This patch of protein surface asks two things of a binder at once. Its middle is greasy, built from small and medium nonpolar side chains that water covers poorly, while arginines around it carry positive charge. A good partner has to bury the first and answer the second. The target is an RNA 2',3'-cyclic phosphodiesterase from Nocardiaceae, possibly just one domain of it, and the binder is a nanobody. Everything said here about structure and binding is a computer model's presumably reasonable guess, not a measurement.

Target sequence: MVQSVELLLDDAAEAEVRRQWRLLAEAGVHSPASDHRPHVTLGVARQIWPRIEQALGALEFRPVPARLGGLLVFGARNPILVRSVVPSEALLDLHQRVFSVLAPCPGVPANVRPDAWTPHVTLARRVKPQQIGEAVHAVATDRDFPATFVGIRRWDGDRRRDWPVADRDEAR

Starting nanobody: QVQLVESGGGLVQAGGSLRLSCAASGFTISGSFAAWYRQAPGKEREWVAAILGKDGDTKYADSVKGRFTISRDNAKNTVYLQMNSLKPEDTAVYYCYVLKKKDYWGQGTQVTVSA

Predicted structure:
Amino acid sequence: MVQSVELLLDDAAEAEVRRQWRLLAEAGVHSPASDHRPHVTLGVARQIWPRIEQALGALEFRPVPARLGGLLVFGARNPILVRSVVPSEALLDLHQRVFSVLAPCPGVPANVRPDAWTPHVTLARRVKPQQIGEAVHAVATDRDFPATFVGIRRWDGDRRRDWPVADRDEAR
Amino acid sequence: QVQLVESGGGLVQAGGSLRLSCAASGFTISGSFAAWYRQAPGKEREWVAAILGKDGDTKYADSVKGRFTISRDNAKNTVYLQMNSLKPEDTAVYYCYVLKKKDYWGQGTQVTVSA
């Protein structure tokens, strides 16, 4: 099971990604269900220990301006269609800071390391080979568009729950 | 201002030992997340060891387990990395990382292990 740290989009960018999810679903392509939330994965581990979660909550976060760009296909056996995110210096810095805290955790995959990370938003999974062209056509008419990353969430894949990455300062 | 200053690097023969120090100023390291990273020429920076929170729980990369020990001395406001049984593969610039309210990196200290 997967534990992750994920960036959340501003309302307008989220609505645009959800529109693209609907276009893909109407084309018969396996897109995320409506109860899922568009996001960019910053980091992944098999476990995120409580002290690491505390440290993640201590990271300073400011909204990050971004652009969502062209389409990418990940994988050959079980293709995943994604919307790329332009890797600005601010985004890459945030990702490196999150990775520096997560690195001790078990099961951190190579593709979330700073020099190996491709920032993206997932549009469809398990896209059949014969569907790739149709999937791209359904959502490739958009130009790149502005977004702002406005928050960071934790995703617990074992319990299928999320929560904001919170300051662990307990000075209540 | 806030600083992390590493020291203790140098040239050592395989099998030898070094102790790296990371002295913090401008904030107290008690309760912090602290870690050591290293970067060898032509390689990505990699995590080596971490000491977590007030309890001082420690974690190590597999490549250094049993040879390296991270510690934190709150009275001296310093994080240490004791490196024993050094191997040429440990040659790298070693960086101290500390996170409390903000995260900070030191400038790095060179460790060179000759065969």

Residues are numbered sequentially along each chain as shown, not by an antibody scheme. In the starting model, the nanobody's Phe33, in CDR1, sat against the target's Ile52, Ala55, Val101 and Pro104. Asp55 in CDR2 formed a salt bridge with the target's Arg51, and Asp103 in CDR3 formed another with Arg97. Each round below changed the working design, meaning the best one so far.

The opening round combined three mutations: Phe33 to Tyr in CDR1, Asp55 to Asn in CDR2 and Asp103 to Ser in CDR3. The result is predicted to bind far worse, so the starting design stayed in place. The model couldn't place the new side chains with confidence, which leaves their contacts unknown. Both acids facing arginines had become neutral, and losing that charge pairing probably hurt, though the three changes can't be separated.

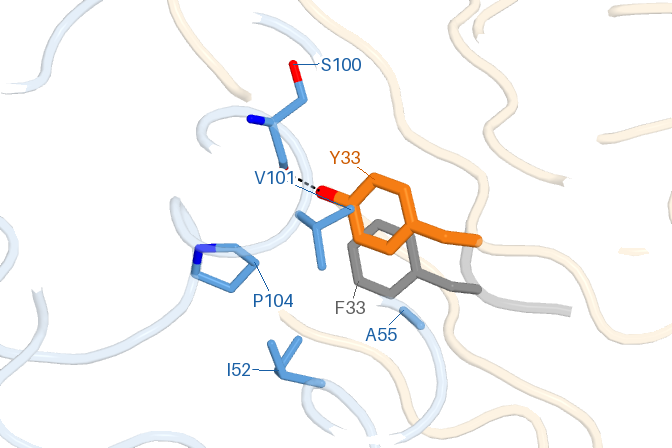
Phe33 to Tyr beside the target's Ile52, Ala55, Ser100, Val101 and Pro104, with the old side chain gray, the new one orange and the target's residues blue. Throughout, dashed lines are the polar contacts of just the one model drawn; a bond that most other predictions lack is treated as absent in the text.

Next came Asp57 to Trp and Lys59 to Val, both in CDR2, along with Asp103 to Val in CDR3. This trio is predicted to improve binding and became the working design. Asp57 had touched nothing steadily, whereas Trp57 lay against the target's Trp49 and Arg51. Val59 kept the contact with Trp49 that Lys59 had made. Val103 still packed against Arg97, but without the salt bridge. Elsewhere, Tyr97 gained a hydrogen bond to Ser100, while Phe33 and Ala50 lost their contacts with Pro104. The broad aromatic surface of Trp57 may have helped, but the gain belongs to the set.

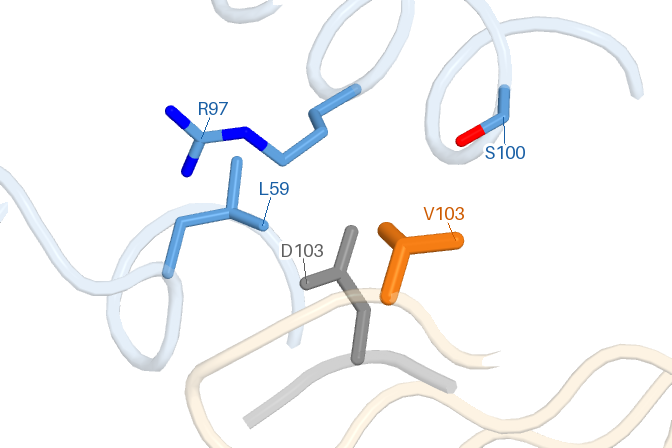
Asp103 to Val, shown with the target's Leu59, Arg97 and Ser100.

Two CDR2 positions then changed again: Trp57 to Tyr and Val59 to Ile. The pair scores far below the working design in the predictions, and was dropped. Tyr57 still packed on Arg51 but lost Trp49. Ile59 held on to Trp49 and even added Ile52. Tyrosine's smaller aromatic surface may be part of the reason, yet these modest shifts don't account for so large a drop.

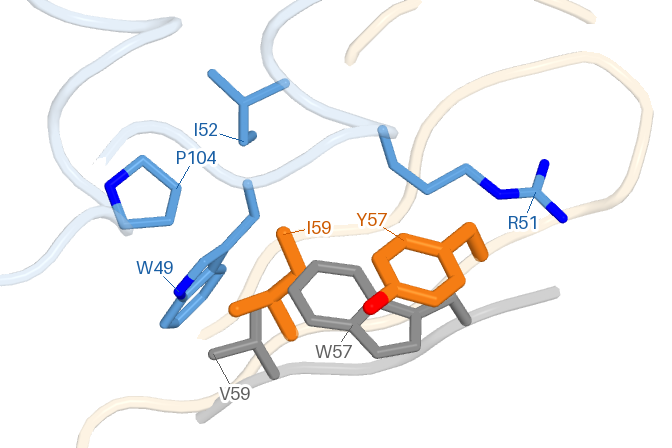
Trp57 to Tyr and Val59 to Ile, near the target's Trp49, Arg51, Ile52 and Pro104.

Asp55 to Tyr in CDR2 was paired with Lys102 to His in CDR3. Binding is predicted to be much worse, and the working design was kept. Asp55 had been holding its salt bridge with Arg51, and Lys102 had only grazed the target's Glu60. Neither replacement was placed confidently. The likelier culprit is the lost negative charge opposite Arg51, since Lys102 had little contact to lose.

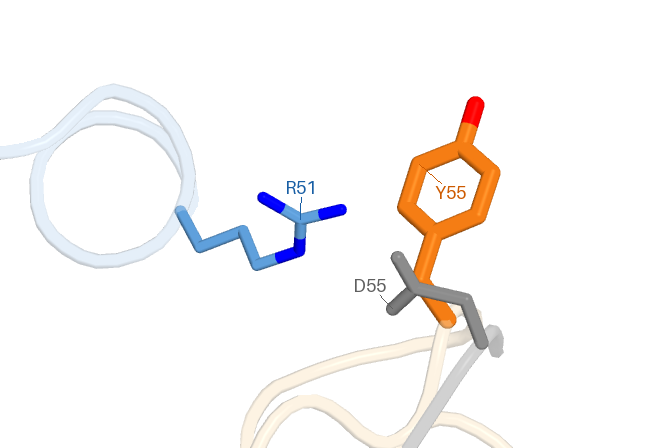
Asp55 to Tyr laid onto the earlier design's pose, with the target's Arg51.

Phe33 to Asn was then tested by itself. It is predicted to impair binding severely, so Phe33 remained. The phenylalanine had packed on Ile52, Ala55 and Val101; the asparagine made only slight contact with the last two. Other parts of the nanobody picked up contacts, including a hydrogen bond from Trp105 to the target's Gln96, but they didn't compensate. A polar side chain probably fits this greasy spot poorly.

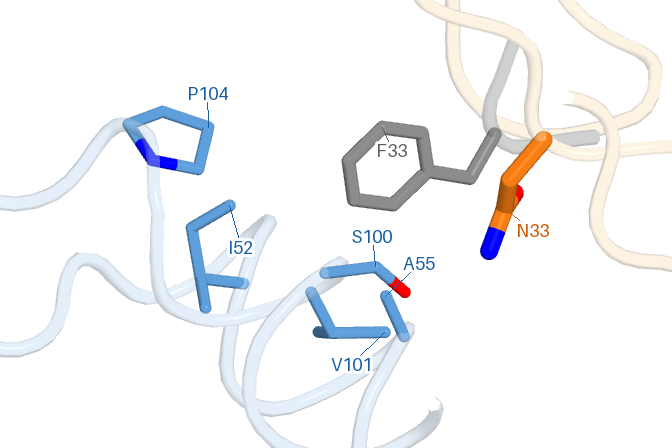
Phe33 to Asn among the target's Ile52, Ala55, Ser100, Val101 and Pro104.

Three mutations followed together: Ala50 to Glu and Leu52 to Ile in CDR2, and Leu99 to Ile in CDR3. The combination is predicted to bind far worse and went no further. Ala50 had lightly touched Pro104, Leu52 had packed on Arg51 and Ile52, and Leu99 had covered Ala55 and Leu59. None of the new side chains had a trustworthy position. Placing a charged glutamate near a nonpolar proline may have been costly, but the blame can't be divided.

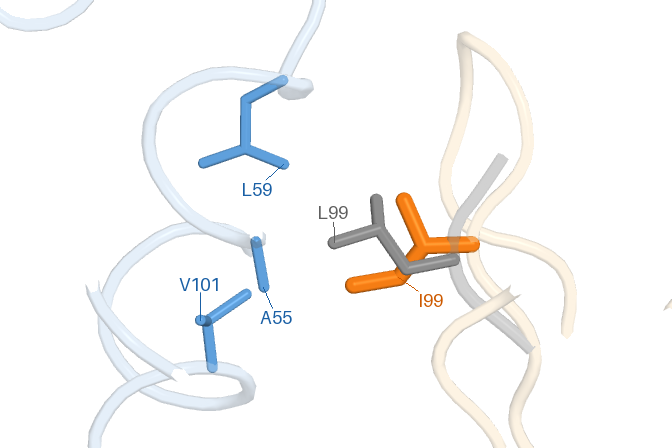
Leu99 to Ile laid onto the earlier design's pose, with the target's Ala55, Leu59 and Val101.

Phe33 to Met in CDR1 was joined by Gly56 to Asp in CDR2. This pair scores above the working design in the predictions and replaced it. Met33 kept Ala55 and Val101, gave up Ile52 and gained Pro104. Position 56 had no steady contact before or after. Methionine is nonpolar too, so it plausibly suits the same surface, but what Asp56 contributed remains open.

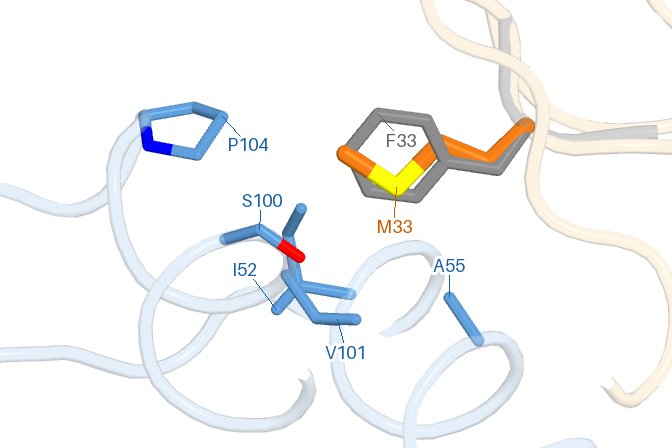
Phe33 to Met, with the target's Ile52, Ala55, Ser100, Val101 and Pro104.

The following round brought Asp55 to Asn in CDR2, plus Tyr97 to Asn and Leu99 to Ser in CDR3. Predicted binding fell sharply, and the working design stood. The mutations replaced the salt bridge partner of Arg51, a tyrosine that packed on and hydrogen-bonded to Ser100, and a leucine resting on Ala55 and Leu59. The new contacts couldn't be read with confidence. Loss of both charge and greasy surface is a reasonable explanation for the set.

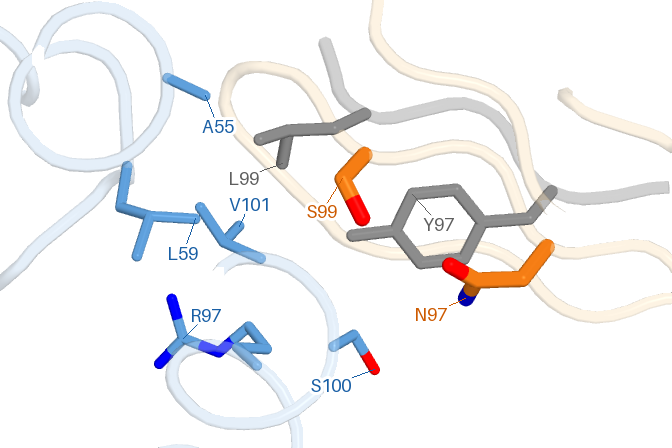
Tyr97 to Asn and Leu99 to Ser, near the target's Ala55, Leu59, Arg97, Ser100 and Val101.

Asp55 to Ser was next combined with two CDR3 mutations, Leu99 to Tyr and Val103 to Tyr. Together they are predicted to bind much worse, and none was retained. Again, no confident placement emerged. Asp55 had bridged to Arg51, Leu99 had packed on Ala55 and Leu59, and Val103 had packed on Arg97. Serine can't supply aspartate's charge, which may explain part of the loss; the two bulky tyrosines may have added to it.

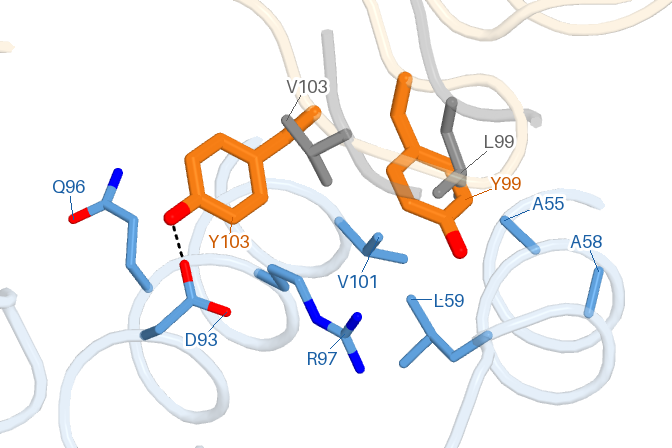
Leu99 to Tyr and Val103 to Tyr, with the target's Ala55, Ala58, Leu59, Asp93, Gln96, Arg97 and Val101.

Two further CDR3 mutations, Lys101 to Met and Val103 to Pro, were made together. They are predicted to impair binding badly, leaving the working design unchanged. A hydrogen bond between the backbones of Lys101 and the target's Glu60 disappeared, with Met101 merely brushing Glu60. Pro103 still packed on Arg97, while Met33 and Leu99 both lost Ala55. Proline's rigidity may have disturbed the loop, though this pairing can't show that.

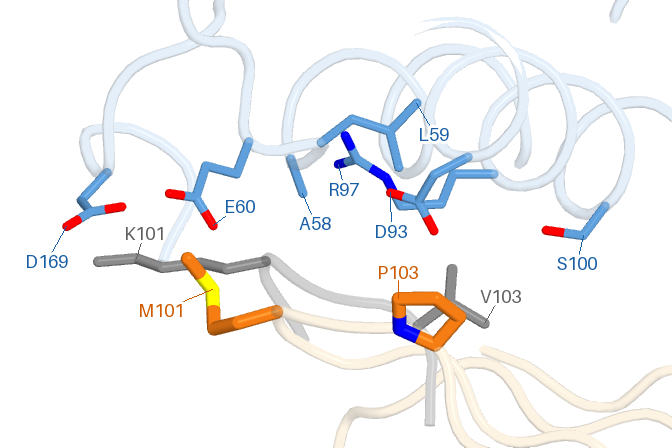
Lys101 to Met and Val103 to Pro, near the target's Ala58, Leu59, Glu60, Asp93, Arg97, Ser100 and Asp169.

Asp55 to Thr was a single mutation in CDR2. It is predicted to bind far worse, so the aspartate stayed. Thr55 did reach Arg51 with a hydrogen bond, but the salt bridge was gone. Because nothing else was mutated, this is the clearest sign that the model favors a negative charge here, and that a neutral hydrogen bond isn't an adequate substitute.

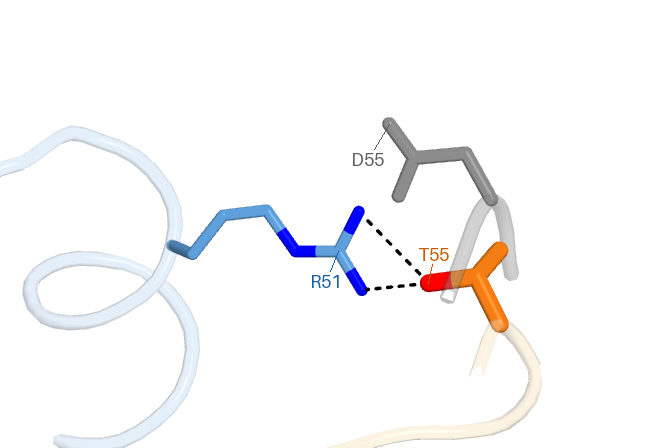
Asp55 to Thr, with the target's Arg51.

Tyr97 to Thr, in CDR3, was also made alone. It is predicted to bind better and became the working design. On paper this looks odd: Tyr97 had packed on and hydrogen-bonded to Ser100, while Thr97 touched nothing steadily. Around it, however, Leu99 gained packing on Arg97, the backbone of Lys101 gained a hydrogen bond to Arg97, and Val59 reached Pro104. Perhaps the smaller side chain let its neighbors settle better.

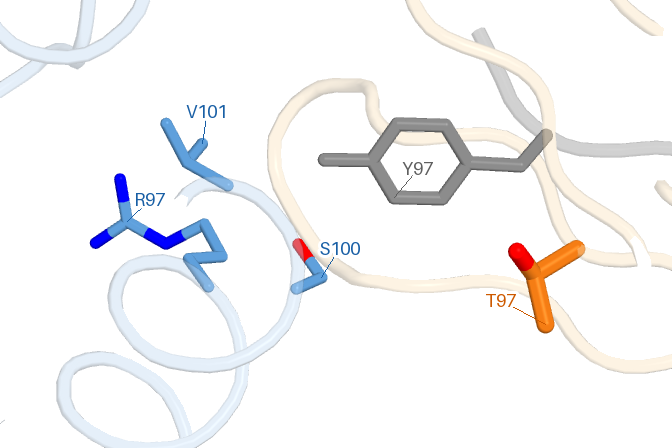
Tyr97 to Thr beside the target's Arg97, Ser100 and Val101.

Gly53 to Asp in CDR2 and Val103 to Asn in CDR3 came as a pair. The pair scores below the working design in the predictions, a plain loss, and was set aside. Gly53 had just grazed Arg51, and Asp53 found no steady contact. Val103 had packed on Gln96 and Arg97; Asn103 instead hydrogen-bonded to Ser100. The Lys101 backbone bond to Arg97 also vanished. Trading valine's nonpolar packing for a polar contact may have been a poor exchange.

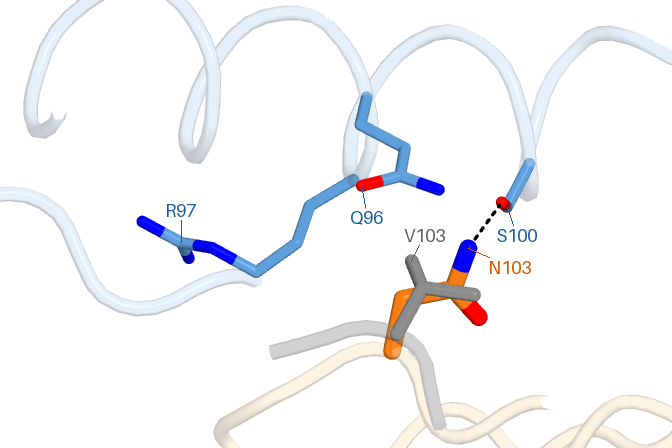
Val103 to Asn, with the target's Gln96, Arg97 and Ser100.

Met33 to Leu in CDR1 was tried with Val59 to Tyr in CDR2. Predicted binding was about the same, so the working design wasn't replaced. Leu33 kept Val101 but lost Pro104. Tyr59 kept Trp49 and Pro104 and added Ile52. Both new residues can cover nonpolar surface, which may be why little changed, although opposing effects could also have canceled out.

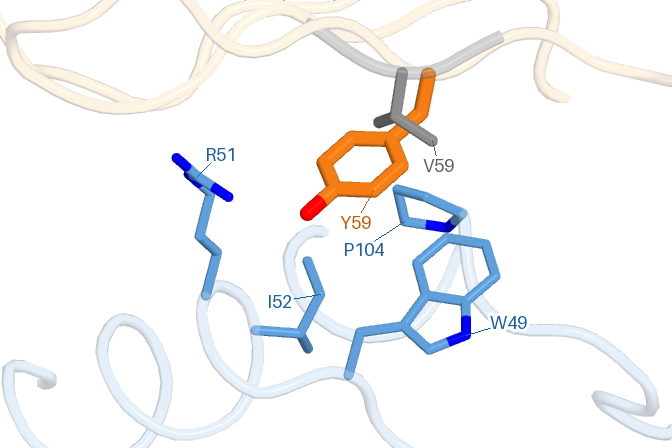
Val59 to Tyr among the target's Trp49, Arg51, Ile52 and Pro104.

Val103 to Pro then appeared without a partner. It is predicted to bind far worse, and Val103 was kept. Pro103 still packed on Gln96 but lost Arg97. Met33 and Leu99 gained contact with Ser100, without rescuing the design. Proline's rigid backbone is a likely problem in this loop.

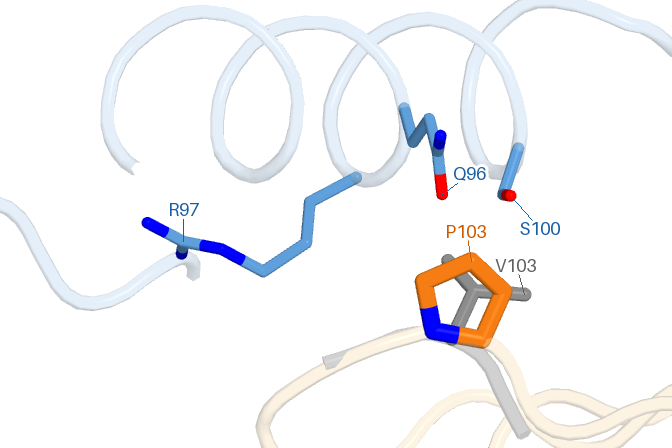
Val103 to Pro, near the target's Gln96, Arg97 and Ser100.

The overall best was therefore the design that took on Tyr97 to Thr. It also carries Phe33 to Met, Gly56 to Asp, Asp57 to Trp, Lys59 to Val and Asp103 to Val, and it is predicted to bind far better than the start.

Final nanobody: QVQLVESGGGLVQAGGSLRLSCAASGFTISGSMAAWYRQAPGKEREWVAAILGKDDWTVYADSVKGRFTISRDNAKNTVYLQMNSLKPEDTAVYYCTVLKKKVYWGQGTQVTVSA

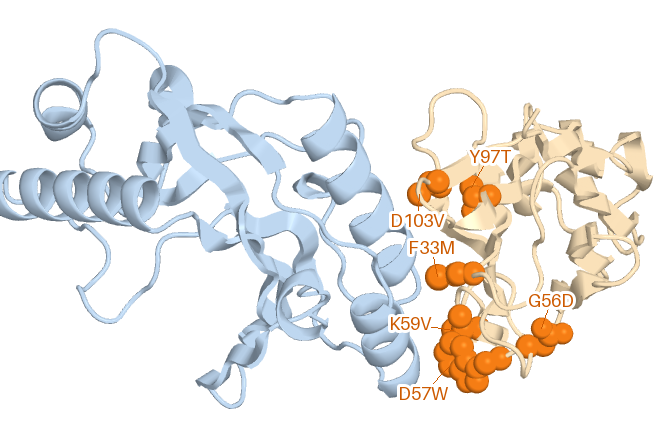
The whole final complex, with the target pale blue, the binder pale orange and the side chains that differ from the start shown as orange spheres.

What does this target want from a binder? The predictions most clearly favor an acid at position 55, facing the target's Arg51. Tyr, Asn, Ser and Thr all fared far worse there, and Thr did so alone. Position 33 calls for a nonpolar side chain against Val101 and Pro104: Met is in the best design, Leu held level alongside another change, and Asn alone failed badly.

In CDR2, Trp57 covers Trp49 and Arg51, and Val59 packs on Trp49 and Pro104. Both arrived in a successful set, so their separate worth is uncertain. In CDR3, Val103 packs on Gln96 and Arg97. Proline there is best avoided, and polar or bulkier replacements did poorly, though only in combinations. Leu99 also looks worth keeping, with the same caveat. At position 97, small Thr is favored over Tyr. The unaltered framework contributes too, with Trp47 on Ala103 and Pro104, and Glu44 in a salt bridge with Arg113.

The broader lesson is to match charge where it matters and keep the center greasy, without simply tallying contacts. Replacing Asp103 gave up a salt bridge within a set that improved, and Tyr97 gave up a hydrogen bond in a change that helped by itself.